Mutations at the interface of a nanobody with an AgmX/PglI domain

The target, an AgmX/PglI C-terminal domain-containing protein from Marinobacter, was represented by this sequence: MQPALRGSITPELVIEKNGTVSRCSIAESTLNEPKLEARICNRLRLVNFGAVSGVTQTVIRYPIELLPG

The starting binder was a nanobody, numbered sequentially rather than by an antibody scheme: QVQLVESGGGSVQAGGSLRLSCAASGYTRSIPKVGWFRQAPGKEREGVAALYTSDGNTYYADSVKGRFTVSLDNAKNTVYLQMNSLKPEDTALYYCAALSFALDSSGNLLSNNYWGQGTQVTVSA

A model of the two together, with the target as the first chain:
């Protein structure tokens, strides 16, 4: 049984024109868990944000909080 | 978990305007991107407009730049698409979409795309 974690993590994502994530780094984190932070970034690189014609590269920072329960 | 309901579609003559609404309900706290897509008969679905909730920046397909504006009302959990100077080529079924992120209690990242059922926009010459 894994312990329940509380907190948030704020990745910085570079999103390409086609919606794919080309870069992920951790801008802020309260988790204090480097292996978990790396895993989250690796998973985020698999997310597709969807293409919008005429959009170039986009950089975002988005706080993600742990699910309740 | 997240439900999206579009409204505001209808018929309008070329040059007219419509405002689409997308009301979000359910668990909406971790939605980094919202947007609008459209699909005309016999064509592939295309992204029309997007809004990133972290900074409020908006992005548009070239075919709608300067005519369409996406916006978000956080108090109502509602995304809008203001469509001006409509052309017959804008005729399509318009969908709102939301990308959701969450971390479960074990720290696993969950991501989902949610889609509305669509609202029809018809622009006659």
């Amino acid at each position: 049984m894994q312990p329940a974690l509380r907190g948030s993590i704020t990745p910085e994502l570079v999103i390409e024109k086609n919606g794919t994530v080309s870069r992920c780094s951790i801008a802020e984190s309260t988790l204090n868990e480097p292996k978990l932070e790396a895993r989250i970034c690796n998973r985020l690189r698999l997310v597709n944000f969807g293409a919008v014609s005429g959009v170039t590269q986009t950089v975002i920072r988005y706080p993600i909080e742990l699910l309740p329960g | 978990q997240v439900q999206l309901v579009e409204s505001g579609g209808g018929s309008v003559q070329a040059g007219g305007s419509l405002r689409l609404s997308c009301a979000a309900s359910g668990y909406t706290r971790s939605i980094p991107k919202v947007g609008w897509f459209r699909q005309a008969p016999g064509k592939e679905r295309e992204g029309v407009a997007a809004l990133y909730t972290s900074d409020g920046n908006t992005y548009y397909a070239d075919s709608v730049k300067g005519r369409f504006t996406v916006s978000l009302d956080n108090a109502k959990n509602t995304v809008y698409l203001q469509m001006n100077s409509l052309k017959p080529e804008d005729t399509a079924l318009y969908y709102c979409a939301a990308l959701s992120f969450a971390l479960d209690s074990s720290g696993n990242l969950l991501s989902n795309n949610y889609w509305g059922q669509g609202t029809q926009v018809t622009v006659s010459a």

The site on the target combined a helix (Ile40, Arg43, Leu44), a loop (Val47, Phe49, Gly50) and a strand running from Thr58 through Tyr62 into the C-terminal tail. The binder's CDR3 lay against the helix and tail, while CDR1 and CDR2 met the loop and strand. Structures and binding outcomes alike were a model's predictions, not measurements. Each variant was compared with the parent sequence, the best design up to that point.

The first variant, L103I/S111V, altered CDR3, where Leu103 packed against target Ile40, Ile64 and Leu66, and Ser111 grazed target Val47. The pair was expected to help and became the parent sequence. Ile103 additionally reached target Ile9 and formed backbone hydrogen bonds with Glu65 and Leu67, while Val111 packed on target Val47. Both are beta-branched and favor an extended backbone, which may have suited pairing with the tail.

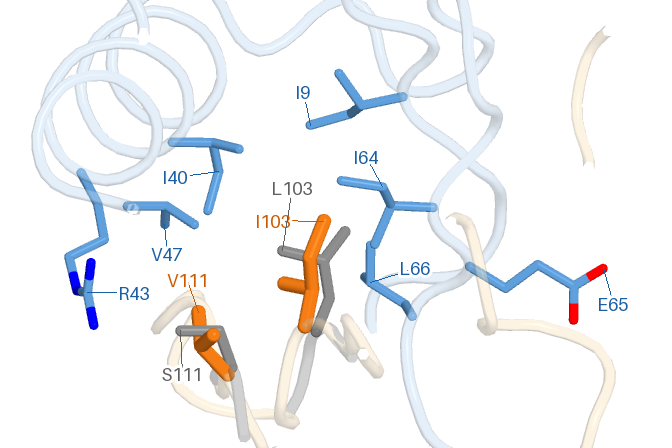
L103I/S111V (old side chains gray, new ones orange) with target residues in blue, including Ile9, Ile40, Val47 and Leu66. Dashes in these pictures mark polar contacts in a single prediction; the text follows the consensus of the predictions, so the two can differ.

S54T/A102D changed a CDR2 serine at the edge of target Ile60, Arg61 and Tyr62, and a CDR3 alanine resting on target Leu67. This was expected to hurt, and the parent sequence stayed. Thr54 hydrogen-bonded to the target's Arg61 backbone, but CDR1 lost polar contacts. Asp102 put a charge against a leucine and near the target's acidic Glu65, a plausible cost.

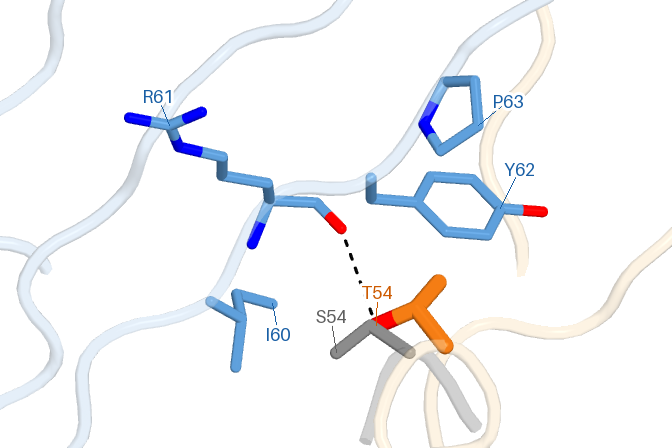
S54T beside target Ile60, Arg61, Tyr62 and Pro63.

D55W replaced a CDR2 aspartate that scarcely met target Val59. No real change in binding was expected, and it was not kept. The tryptophan only brushed target Arg61, apparently finding nowhere to bury its ring.

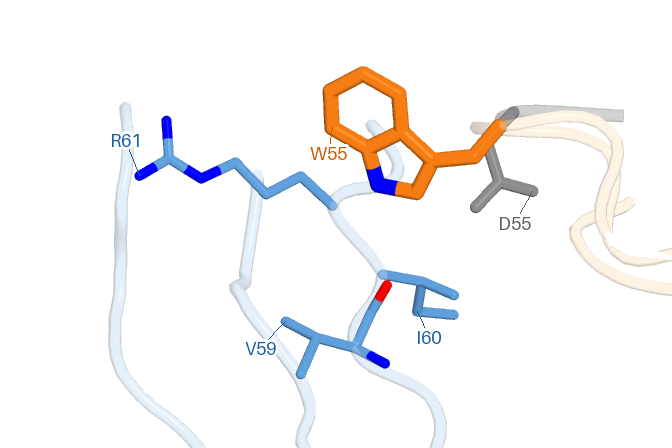
D55W near target Val59, Ile60 and Arg61.

G107Y added a side chain in CDR3, where the glycine backbone hydrogen-bonded to target Arg39. The expected effect was neutral, so glycine stayed. Tyr107 kept that bond and packed on target Leu31, Leu36 and Leu66, but binder Ile103 lost its backbone bond to target Glu65, among other changes that perhaps offset the gain.

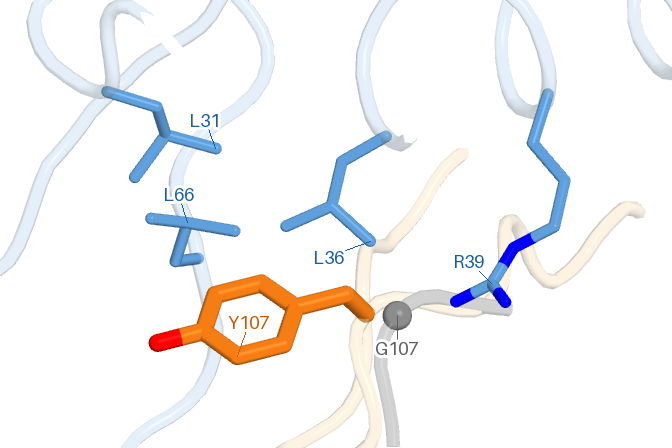
G107Y with target Leu31, Leu36, Arg39 and Leu66.

G107A/L109S changed the same glycine along with Leu109, which lay across target Ile40, Arg43, Leu44 and Ile64. The variant was expected to hurt severely and was discarded. The model could no longer place the binder with confidence. Since position 107 had tolerated tyrosine, the likelier cause was a small polar serine leaving the hydrophobic helix face uncovered.

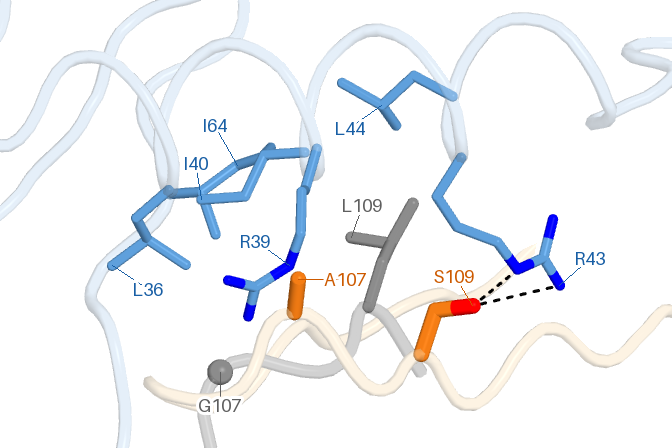
G107A/L109S with target Arg39, Ile40, Arg43, Leu44 and Ile64.

In S30V/A50L, both original residues were peripheral: Ser30 of CDR1 near target Tyr62 and Glu65, and Ala50 of CDR2 near target Val52. These mutations were expected to hurt and were dropped. Neither larger side chain gained packing, and binder Arg29 and Ile31 lost their backbone bonds to target Tyr62, suggesting that CDR1 had been displaced.

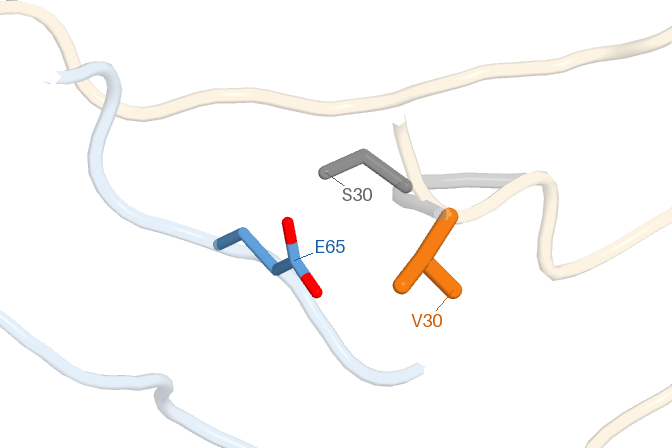
S30V near target Glu65, with the old binder overlaid on the new pose.

L109V/V111I shortened the leucine on the target helix and lengthened the valine on target Val47. The model expected this to hurt, and it was not retained. Ile111 kept the same partner, whereas Val109 held target Ile40 and Arg43 but lost Leu44 and Ile64. Position 109 seemed to need reach as well as hydrophobicity.

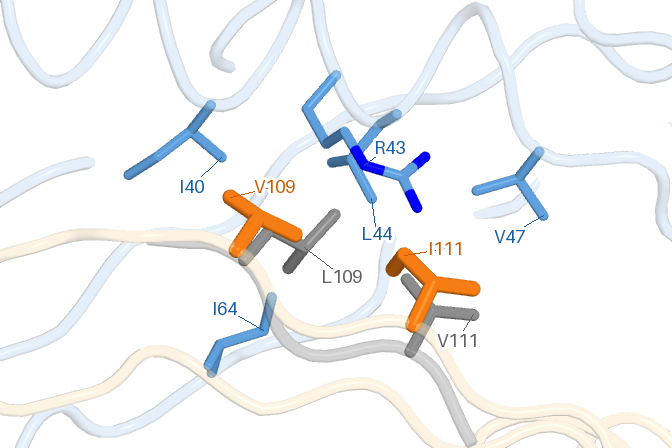
L109V/V111I against target Ile40, Arg43, Leu44, Val47 and Ile64.

R29H/Y52H replaced CDR1 Arg29, bonded to target Tyr62 and salt-bridged to Glu65, and CDR2 Tyr52, which covered target Ile15, Phe49, Thr58 and Ile60. Expected to hurt, the pair was set aside. His29 made only glancing contact. His52 hydrogen-bonded to target Tyr62 but packed only on Ile60, so the smaller, more polar ring probably left this patch underfilled.

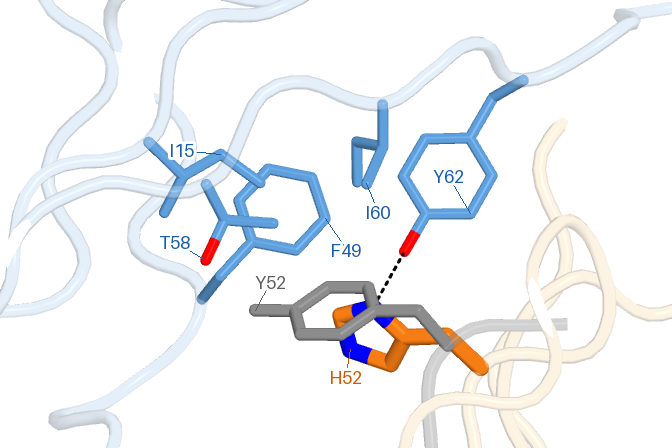
Y52H among target Ile15, Phe49, Thr58, Ile60 and Tyr62.

Y27P/T53Y exchanged a CDR1 tyrosine hydrogen-bonded to target Glu65 and a CDR2 threonine that skimmed target Tyr62. Binding was expected to stay about level, and the parent sequence stood. Neither new residue made a lasting contact, and binder Arg29 lost its salt bridge. Bonds to the target's Glu65 side chain thus appeared dispensable, perhaps because water competes for them.

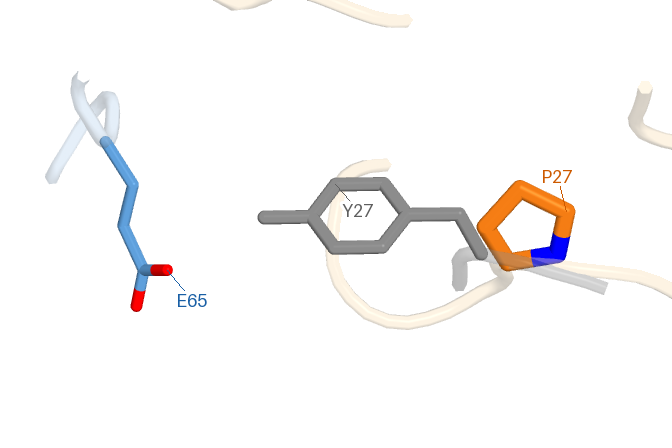
Y27P near target Glu65.

I31Y/P32A changed two CDR1 residues that met target Tyr62, Ile31 through a backbone hydrogen bond and Pro32 by packing. This variant was expected to help and was carried forward. Ala32 preserved the packing, while Tyr31 hardly touched the target. Binder Ser30 now made the backbone bond to target Tyr62, and binder Phe101 packed on that tyrosine. Removing the rigid proline may have let the loop resettle, though neither mutation was tested alone.

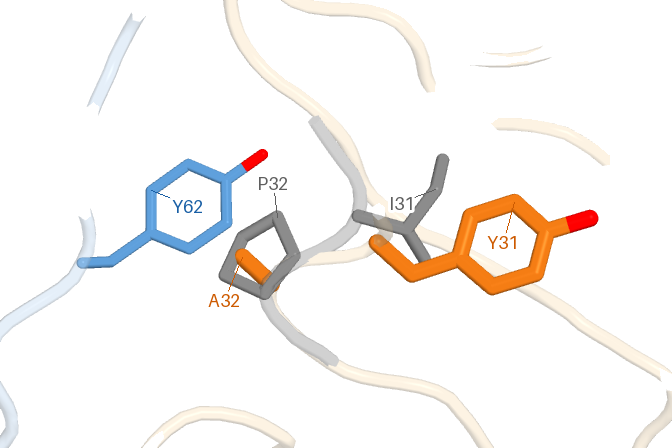
I31Y/P32A beside target Tyr62.

S54I/Y59A altered CDR2, where Ser54 now hydrogen-bonded to the target's Arg61 backbone, and Tyr59 packed on target Val55 and Thr58 and hydrogen-bonded to the latter. The combination was expected to hurt and went no further. Ile54 packed on target Tyr62 and Pro63, and Ala59 on Val52 and Val55. Both hydrogen bonds disappeared with the hydroxyls, and nonpolar contact presumably did not compensate.

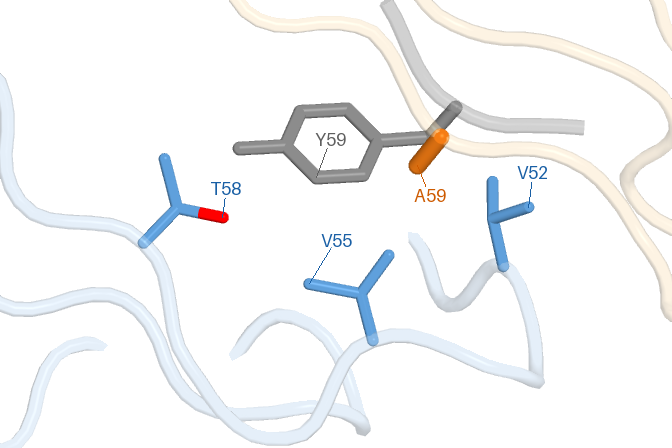
Y59A with target Val52, Val55 and Thr58.

K33I/L99I changed two residues lying on target Phe49: Leu99 in CDR3, and Lys33 in CDR1, which also hydrogen-bonded to the backbone of target Phe49 and Gly50. It was expected to hurt, leaving the parent sequence in place. Both isoleucines still touched that ring, but Ile33 had no amine to offer the loop's carbonyls, a likely source of the loss.

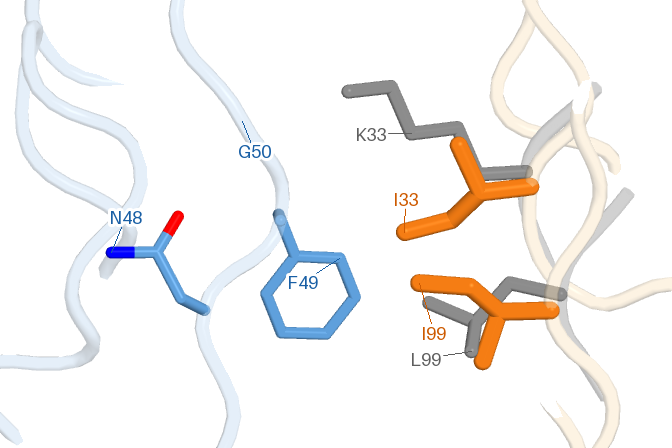
K33I/L99I at target Asn48, Phe49 and Gly50.

S54T/S105P revisited the serine bonded to target Arg61 and replaced a CDR3 serine loosely adjoining target Leu67, Pro68 and Gly69. The model expected the pair to help, and it became the parent sequence. Thr54 kept the hydrogen bond and added packing on target Arg61 and Tyr62, while Pro105 settled on target Leu67 and Gly69, possibly stiffening CDR3. The earlier setback with S54T may therefore have reflected A102D or the different CDR1.

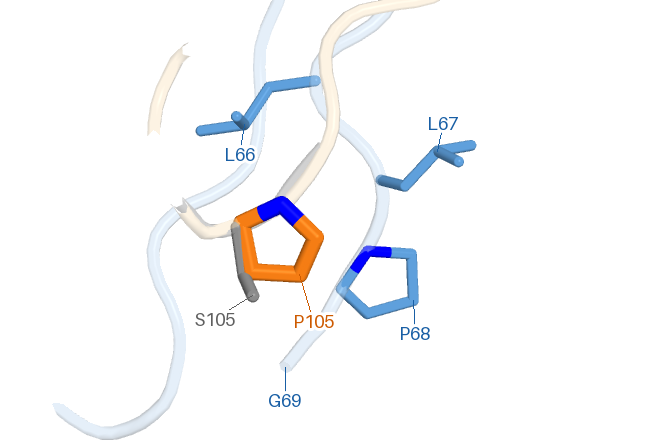
S105P against target Leu66, Leu67, Pro68 and Gly69.

S30R came next, at the CDR1 serine whose backbone bonded to target Tyr62. This single mutation was expected to help and was adopted. Arg30 made the same bond and nothing more, so the contacts did not explain the gain.

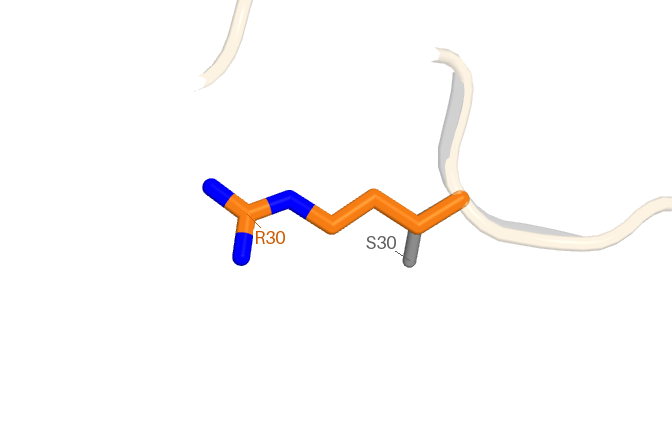
S30R, with no target residue close enough to be drawn.

R29F replaced the neighboring arginine, which by then packed on target Leu67. Phenylalanine was expected to hurt, and arginine was retained. Phe29 found no stable partner and CDR1 rearranged: Arg30 traded its backbone bond for a salt bridge to target Glu65, while binder Ala32 and Lys33 lost packing. Arg29 may have helped hold the loop in register.

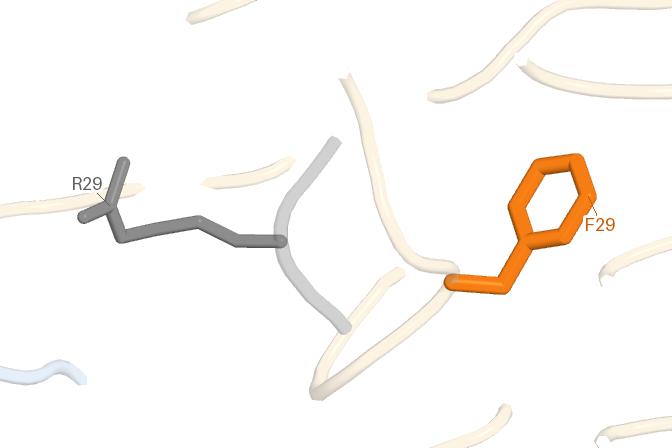
R29F, with the old binder overlaid on the new pose and no target residue near enough to draw.

K33L/Y52K replaced the lysine bonded to the target loop and the tyrosine covering target Ile15, Thr58 and Ile60. It was expected to hurt greatly and was rejected. The binder shifted, with Leu33 on target Phe49 and Ile60, and Lys52 bonded to the target's Val59 backbone. Binder Phe101 and Ile103 also lost packing. Losing the loop's hydrogen bonds while placing a charge on a largely nonpolar patch probably unseated the pose.

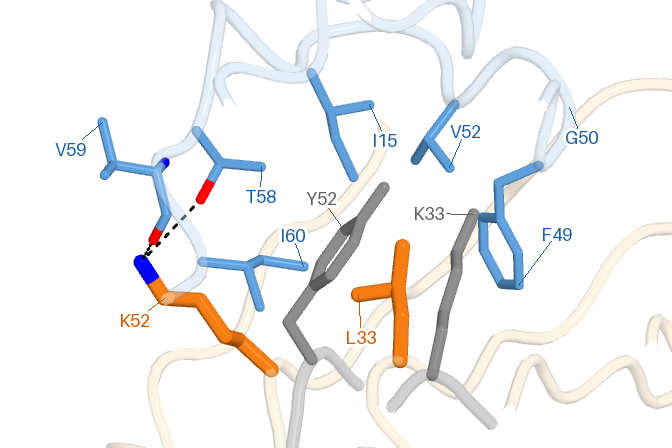
K33L/Y52K with target Ile15, Phe49, Gly50, Val59 and Ile60.

The best design combined L103I/S111V, I31Y/P32A, S54T/S105P and S30R, and was predicted to bind far better than the start: QVQLVESGGGSVQAGGSLRLSCAASGYTRRYAKVGWFRQAPGKEREGVAALYTTDGNTYYADSVKGRFTVSLDNAKNTVYLQMNSLKPEDTALYYCAALSFAIDPSGNLLVNNYWGQGTQVTVSA

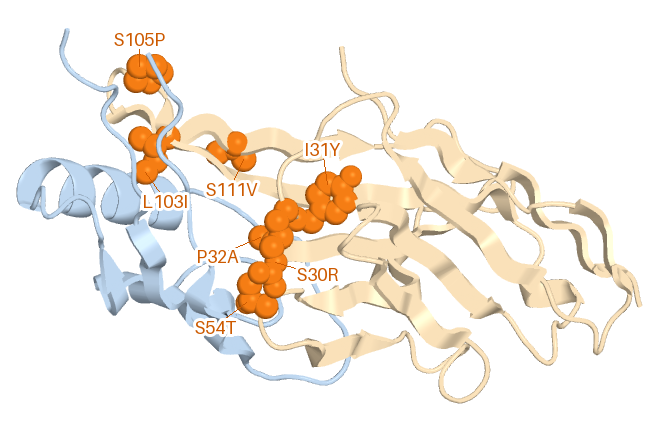
The final complex, with the target pale blue, the binder pale orange and side chains differing from the start as orange spheres.

Overall, the predictions favored a hydrophobic CDR3 on the target's helix and tail: a full-length leucine at 109, isoleucine at 103 with backbone bonds to the tail, and Phe101, never varied, among target Leu44, Val47, Phe49 and Tyr62. Val111 and Pro105 suited the margins. In CDR2 they favored tyrosines at 52 and 59 and a small hydroxyl-bearing residue at 54. In CDR1 they favored Lys33 for the target loop's backbone, arginines at 29 and 30, and a backbone bond to target Tyr62. Although these were mostly inferences from paired mutations, the changes to avoid appeared to be shrinking 109, putting polar replacements at 52 or an acid at 102, and making 33 nonpolar. Added bulk at 55 or 107 brought no predicted benefit.